# Substitutions in a minibinder against ParE

The target is the plasmid stabilization system protein ParE from Gammaproteobacteria.

Target sequence: MRLKFTHESFNDLVRLREFIAEKNPSAAEKYARKLMSTIQNLIINPELGKILDEKPDVRELVAGNYIVRYSLRGDIIYILKVWHGKEYR

Starting binder sequence: EEELFFEIDEEIQEDIRKIATLAPDLPPSEVFLMFLAIIAHSMKGNPDEAYEAAKKKVENVKDPEIREAILNVIRRLIKRIARQFEELQ

In silico complex, binder last:
């Protein structure tokens, strides 16, 4: 599977790095490991995410507090949004 | 809108795996954080800052031949990523 990021999801990765960087070293490692494993699991099992009712070409994977919104087109995973539920608090 | 994609292609994935292989004592989460740092700096058109951020993650690798091999892979990875960001802009 190939990963492509939209401009928006690309900015999301930068924001997530900053979110992780604000944690103490132990917490930062845990947050980074979970984000990494979420993306890896998506690559291995692209259909893990739940299809959105109003956008049947769009899926959403929830892994812990990480949410990844994406589409599948052939062998390409299009990452549309990525965030952590605690970023908004 | 949807036309602006960054791709984590097979060459980028192979470089990340090679760094992890060369530095087995570096946790995979740290390799991932280094990758995110490269992305953040490359997005701003700052490949020297991307290199310095990545170099800091591997500064504790004691074998100088191994450390230099990792740095060569990092330089190649930065080139691949920076090229894509120039195409996105």
């Amino acid at each position: 599977m190939r990963l492509k990021f939209t401009h928006e999801s690309f900015n999301d990765l930068v924001r997530l790095r900053e979110f992780i960087a604000e944690k103490n070293p132990s917490a930062a490692e845990k947050y980074a490991r979970k984000l990494m494993s979420t993306i890896q699991n998506l690559i291995i099992n692209p259909e893990l995410g739940k299809i959105l009712d109003e956008k049947p070409d769009v899926r959403e994977l929830v892994a812990g507090n990480y949410i990844v919104r994406y589409s599948l087109r052939g062998d390409i995973i299009y990452i549309l949004k990525v965030w952590h539920g605690k970023e908004y608090r | 809108e949807e036309e602006l994609f960054f791709e984590i292609d097979e060459e980028i994935q192979e470089d990340i795996r090679k760094i992890a292989t060369l530095a087995p004592d570096l946790p995979p989460s740290e390799v991932f954080l280094m990758f995110l740092a490269i992305i953040a700096h490359s997005m701003k058109g700052n490949p020297d800052e991307a290199y310095e951020a990545a170099k800091k993650k591997v500064e504790n690798v004691k074998d100088p031949e191994i450390r230099e091999a990792i740095l060569n892979v990092i330089r190649r990875l930065i080139k691949r990523i920076a090229r894509q960001f120039e195409e996105l802009q």

All structures and changes in binding described here are computed predictions, and none has been checked by experiment.

## Round 1

What happens when the starting binder changes from F to Y at position 32?

Result: The substitution is predicted to destabilize the complex strongly, so the starting design remains the template, the best design so far. Binder F32, in helix 2, rests against the target's nonpolar L35, M36 and I39. The variant has no reliable pose, but burying a hydroxyl in this patch is probably costly.

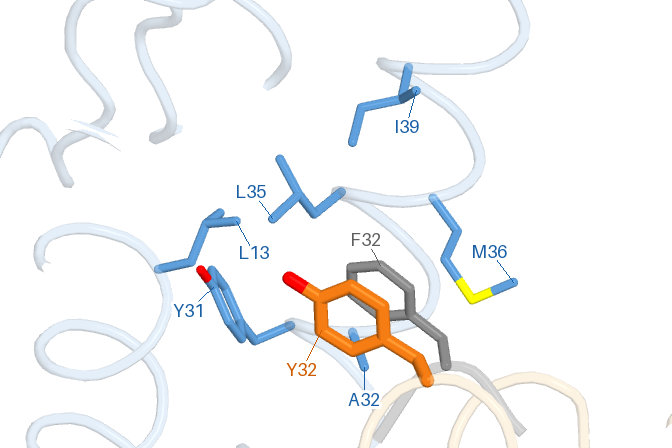
F to Y at position 32, with the old side chain gray, the new one orange and target residues, including L35, M36 and I39, blue. Here and below, any dashes link polar atoms that lie close in one sampled model; only those that persist from model to model count as bonds in the text.

## Round 2

How does the binder fare with F to Y at position 5 and F to V at position 6?

Result: The pair is expected to reduce affinity and is dropped. In the template's strand, F5 lies against target K4, T6 and Y78, while F6 touches target F5 and F10 and hydrogen-bonds to the former, backbone to backbone. Valine may cover these rings less well, but the variant cannot be placed confidently, and neither substitution is isolated.

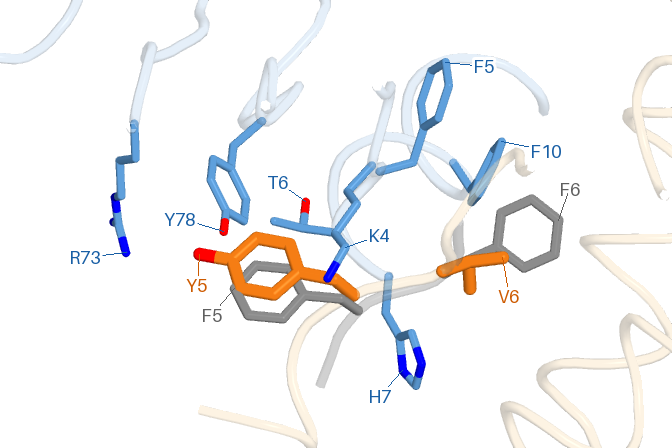
F to Y at position 5 and F to V at position 6, near target K4, F5, T6, F10 and Y78.

## Round 3

What does L to Q at position 4, in the loop before the binder's strand, do?

Result: It is predicted to stabilize the complex and joins the template. Binder L4 makes a backbone hydrogen bond with target H7, whereas Q4 only grazes target F5, T6 and H7. The contacts do not explain the gain, though a polar side chain may suit this edge of the interface.

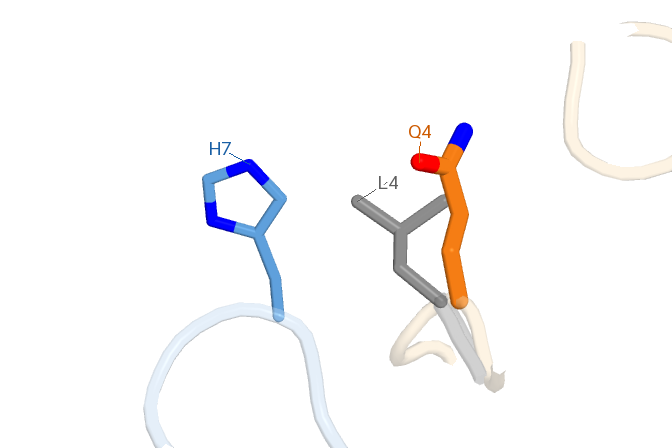
L to Q at position 4, beside target H7.

## Round 4

What follows from L to P at position 33 with I to M at position 39?

Result: A large reduction in affinity is expected, and neither is kept. In the template's helix 2, L33 meets target A32 and I39 meets target F10. The variant's pose is uncertain. Proline lacks the amide hydrogen used in helical bonding, making it the likelier cause, although methionine may contribute.

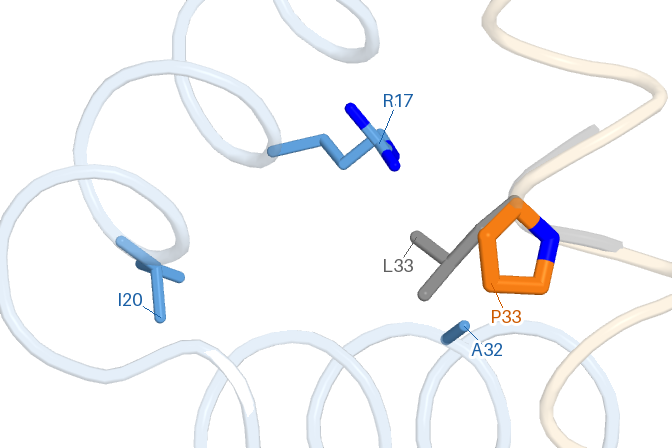
L to P at position 33, near target R17, I20 and A32.

## Round 5

What is the effect of E to H at position 3 with S to G at position 29?

Result: Together they are expected to enhance affinity, and both enter the template. Binder E3 skims target T6, while H3 has no lasting contact. In helix 2, binder S29 lies against target A32 and R33, whereas G29 hydrogen-bonds through its backbone to target E29.

Binder P27, F32 and L33 gain contacts with target E29, A32 and A28, respectively, while binder P28 leaves target M36. Glycine may let the helix settle closer, but its effect is not separated from histidine's.

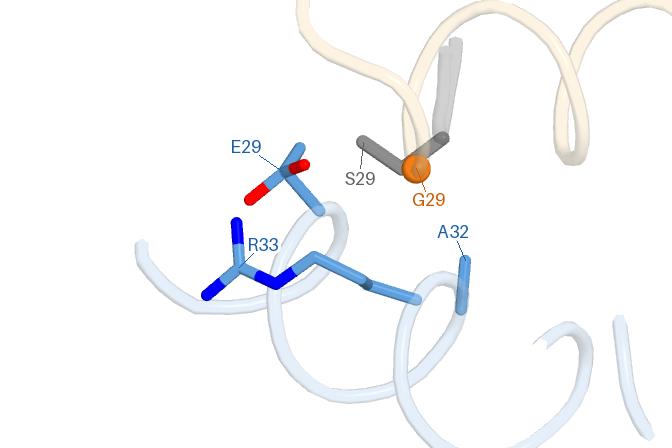
S to G at position 29, near target E29, A32 and R33.

## Round 6

How does the complex respond to G to S at position 29 with L to F at position 33?

Result: Strong destabilization is predicted, so the template stands. Binder S29 lacks glycine's hydrogen bond to target E29 and only brushes that helix. Binder F33 keeps target A32 but trades A28 for R17. Binder P27 and F85 lose target E29 and F10, respectively, and binder K57 nears the similarly charged target R17. Added bulk at either position could be unseating the helix.

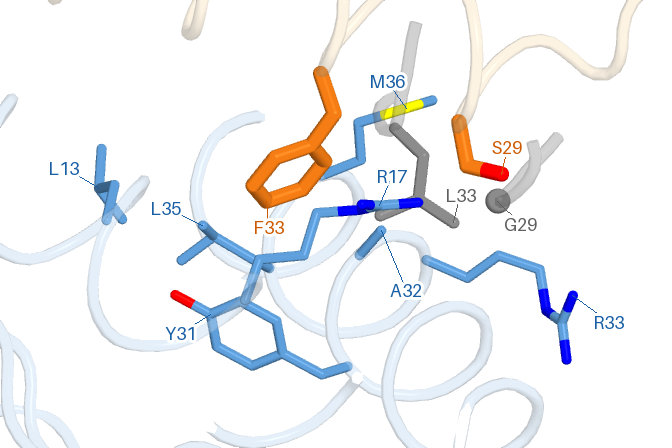
L to F at position 33 and G to S at position 29, near target R17, A32, R33 and M36.

## Round 7

What comes of L to N at position 36, in binder helix 2?

Result: Affinity is expected to fall sharply, and leucine stays. Binder L36 nestles against target L13 and R17, while N36 makes only glancing contact with target L13, V14 and R17. A short polar amide is probably a poor partner for leucine and the hydrocarbon stem of arginine.

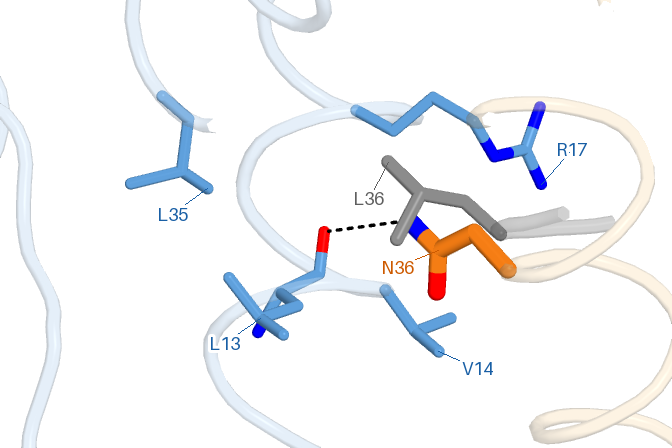
L to N at position 36, near target L13, V14, R17 and L35.

## Round 8

How does A to V at position 37, the next residue along, compare with the template?

Result: It is predicted to destabilize the complex greatly and is discarded. Both side chains touch target R17, so the contacts leave the loss unexplained. Valine's branched side chain may crowd the site, and it is generally less suited to helices than alanine.

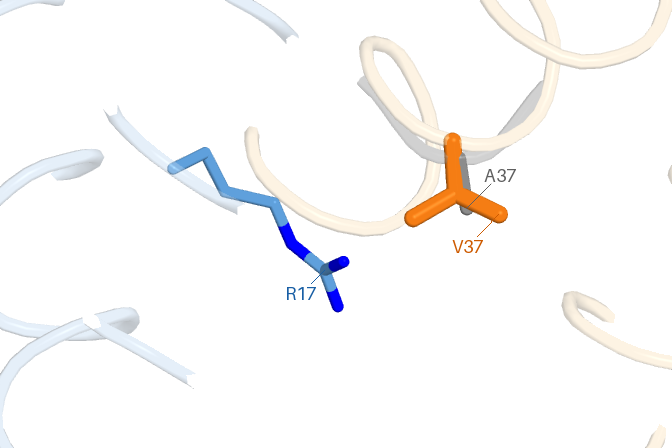
A to V at position 37, beside target R17.

## Round 9

What do F to N at position 6 and E to K at position 7 do in the binder's strand?

Result: They are expected to reduce affinity severely and are not retained. The pose shifts, and binder N6 touches target R2 instead of F5 and F10. Binder E7 forms a salt bridge with target R2 and touches K4, but K7 finds no steady partner. Binder I8 also loses its backbone bond to target L3. Losing the ring and reversing the charge plausibly disrupt strand pairing, though their shares are unknown.

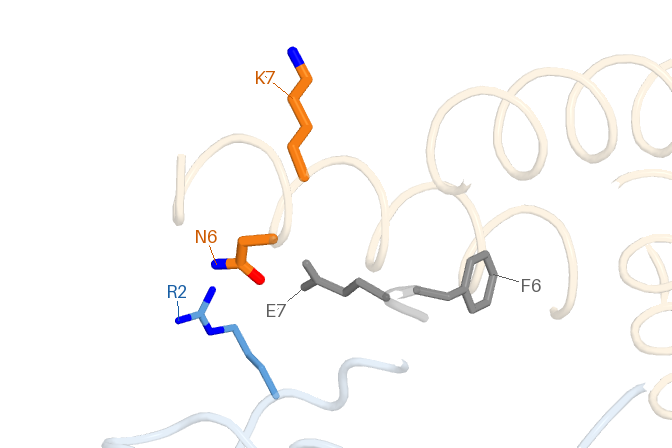
F to N at position 6 and E to K at position 7, near target R2, with the old binder overlaid on the new pose.

## Round 10

What happens with F to T at position 5 and E to G at position 14?

Result: The pair is predicted to stabilize the complex, and the template takes both. Binder F5 contacts target K4, T6 and Y78, whereas T5 contacts target K4 and F5. Position 14, in binder helix 1, has no persistent target contact before or after. Threonine's preference for strands may help, but the gain cannot be assigned to either substitution.

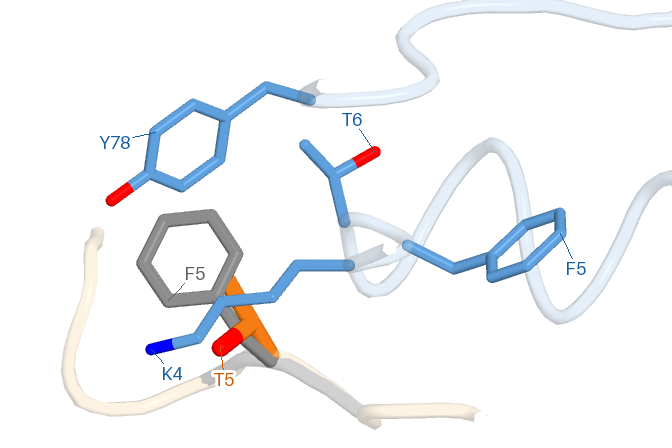
F to T at position 5, near target K4, F5, T6 and Y78.

## Round 11

How does L to W at position 33 fare?

Result: A steep drop in affinity is expected, leaving the template unchanged. Like leucine, binder W33 touches target A28 and A32, and it adds contact with R17 and a hydrogen bond to A28's backbone. However, binder L36 moves from target R17 to L13, and binder M43 loses target V14. The large ring may disturb packing farther along the helix.

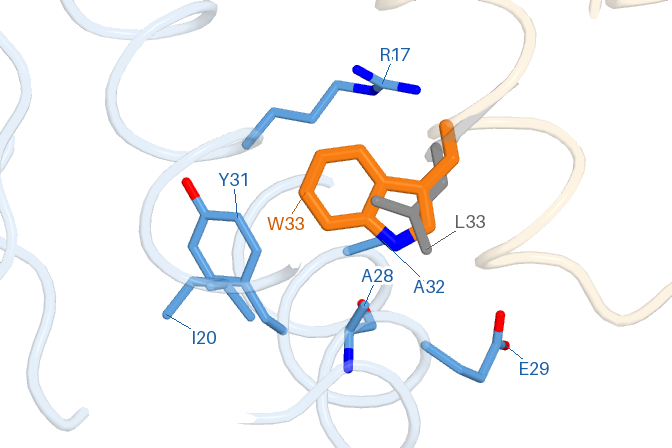
L to W at position 33, near target R17, A28 and A32.

## Round 12

What if I to V at position 8 accompanies L to W at position 33?

Result: This combination is predicted to destabilize the complex heavily and is set aside. Binder V8, just past the strand, keeps the backbone bond to target L3 and contact with target F5, but stops packing against L3. Binder W33 repeats its round 11 contacts, and M43 again loses target V14. Tryptophan alone could account for the outcome.

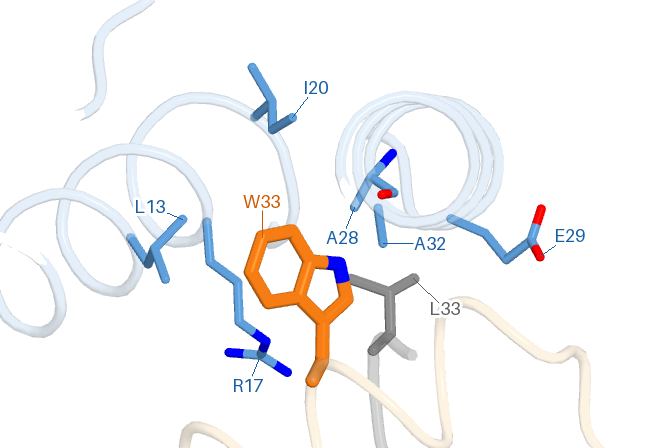
L to W at position 33, among target L13, R17, A28 and A32.

## Round 13

What does I to V at position 8 do alone?

Result: Predicted affinity is essentially unchanged, and the template keeps isoleucine. Both residues bond to the backbone of target L3 and lie against target L3 and F5, so the extra carbon seems dispensable. Binder L36 gains target L13, and binder M43 loses target V14 here too, suggesting that this loss alone does not explain tryptophan's cost.

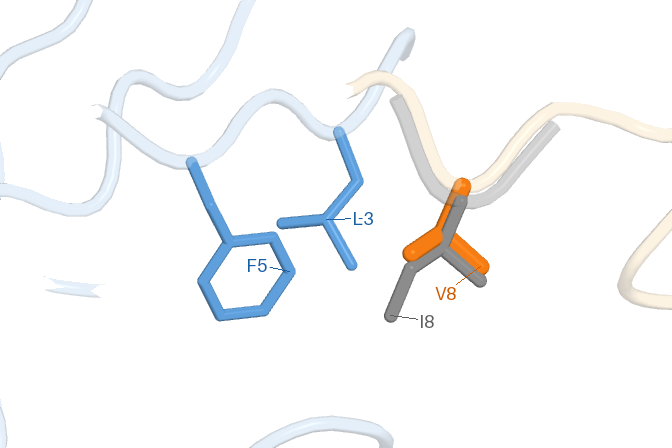
I to V at position 8, beside target L3 and F5.

## Round 14

What is the outcome of F to V at position 6 with L to W at position 33?

Result: The two are expected to reduce affinity greatly, and neither carries forward. Binder V6 preserves the backbone bond to target F5 and contact with F10. Binder W33 meets target R17, Y31 and A32 but leaves A28. Binder I8, E30 and L36 lose packing with target L3, E29 and R17, respectively. Bulk at position 33 is again the likely problem.

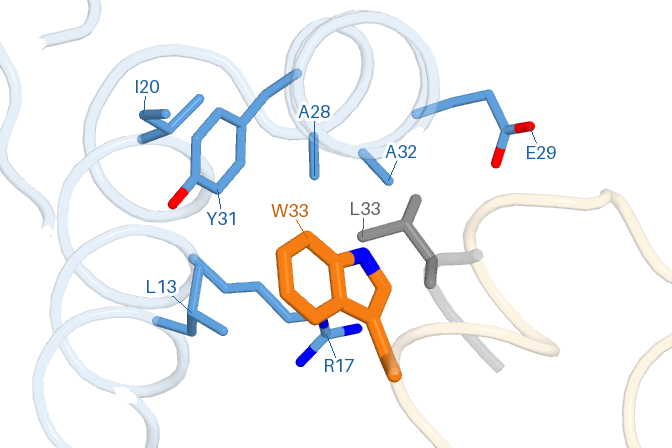
L to W at position 33, near target R17, A28, Y31 and A32.

## Round 15

How do F to V at position 6 and A to S at position 40 affect the complex?

Result: They are predicted to destabilize it, so the template holds. Binder V6 retains its links to target F5 and F10, and S40, in helix 2, touches target V14 as alanine does. Among other shifts, binder I8 moves its packing from target L3 to F10. A smaller side chain on F10 or a hydroxyl against nonpolar V14 could be responsible.

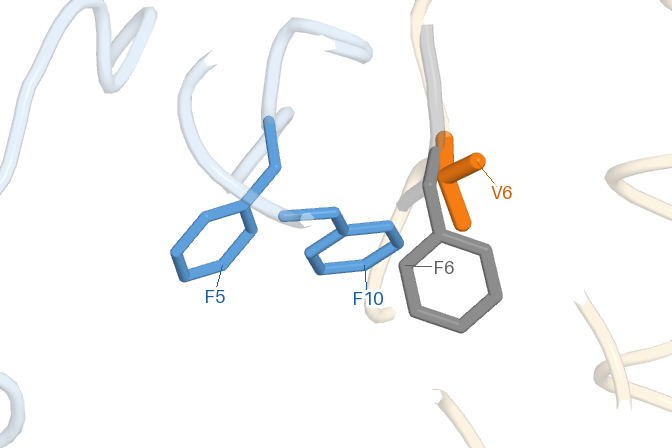
F to V at position 6, beside target F5 and F10.

## Round 16

What about L to W at position 33 with A to S at position 40?

Result: Much lower affinity is expected, and the pair is dropped. Binder W33 contacts target R17 and I20 as well as A28 and A32, bonding to A28's backbone, while S40 stays on target V14. Binder E30 gains a backbone hydrogen bond to target E29, but their negative charges draw close. Repulsion may add to the cost of tryptophan, and serine's part is unresolved.

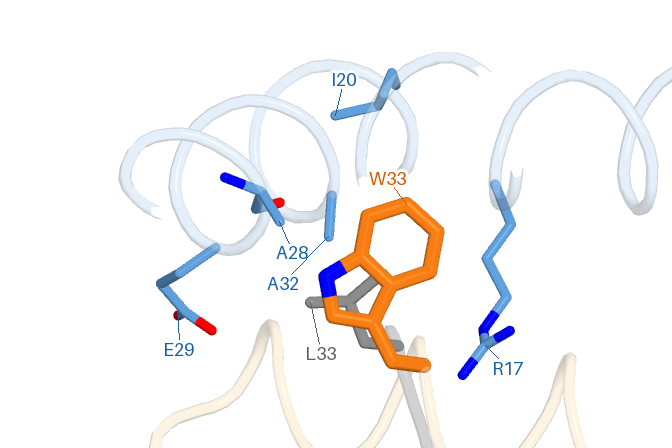
L to W at position 33, among target R17, I20, A28, E29 and A32.

## Round 17

What follows from L to Q at position 36?

Result: Glutamine is predicted to destabilize the complex strongly, and leucine remains. Binder L36 rests on target R17, whereas Q36 only skims target L13, R17, Y31 and L35. Since asparagine also fares badly, the site probably needs leucine's nonpolar surface, which a longer amide cannot supply.

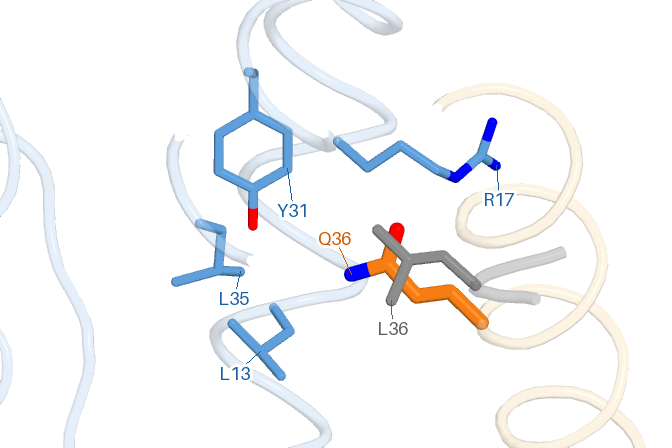
L to Q at position 36, near target L13, R17, Y31 and L35.

## The resulting design

The best design is the template from round 10, which is expected to enhance affinity greatly over the start. It carries E to H at position 3, L to Q at position 4, F to T at position 5, E to G at position 14 and S to G at position 29. Its interface is predicted with confidence.

Final binder sequence: EEHQTFEIDEEIQGDIRKIATLAPDLPPGEVFLMFLAIIAHSMKGNPDEAYEAAKKKVENVKDPEIREAILNVIRRLIKRIARQFEELQ

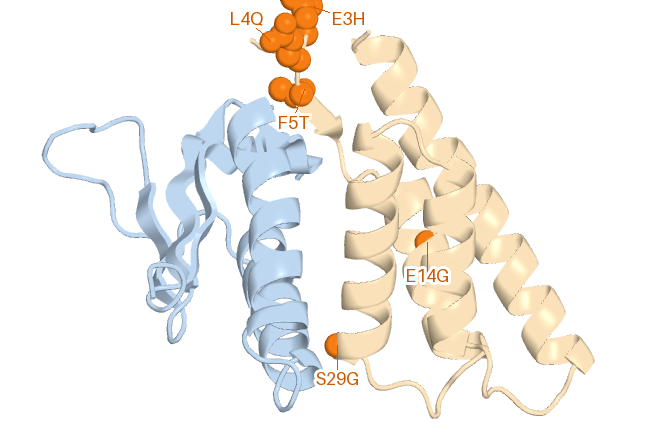
The whole final complex, with the target pale blue, the binder pale orange and side chains that differ from the start as orange spheres.

## What ParE wants from a binder

The predictions favor a binder strand paired with the target's, with backbone bonds from binder positions 6 and 8 to target F5 and L3. They favor phenylalanine at 6 against target F10 and glutamate at 7 opposite target R2, though neither is tested alone. Isoleucine or valine serves at 8, and polar residues fit at 4 and 5.

Along binder helix 2, the predictions favor snug nonpolar packing: F32 on target A32, L35 and M36, L33 on target A28 and A32, and L36 on target R17. Binder I39, A40 and M43, joined by F85 from helix 4, cover target F10 and V14. Alanine is preferred at 37, and probably glycine at 29.

The predictions argue against a hydroxyl on the ring at 32, polar amides at 36, valine at 37 and tryptophan at 33, despite its added contacts. Paired substitutions also caution against proline or phenylalanine at 33, smaller residues at 6 and a positive charge at 7.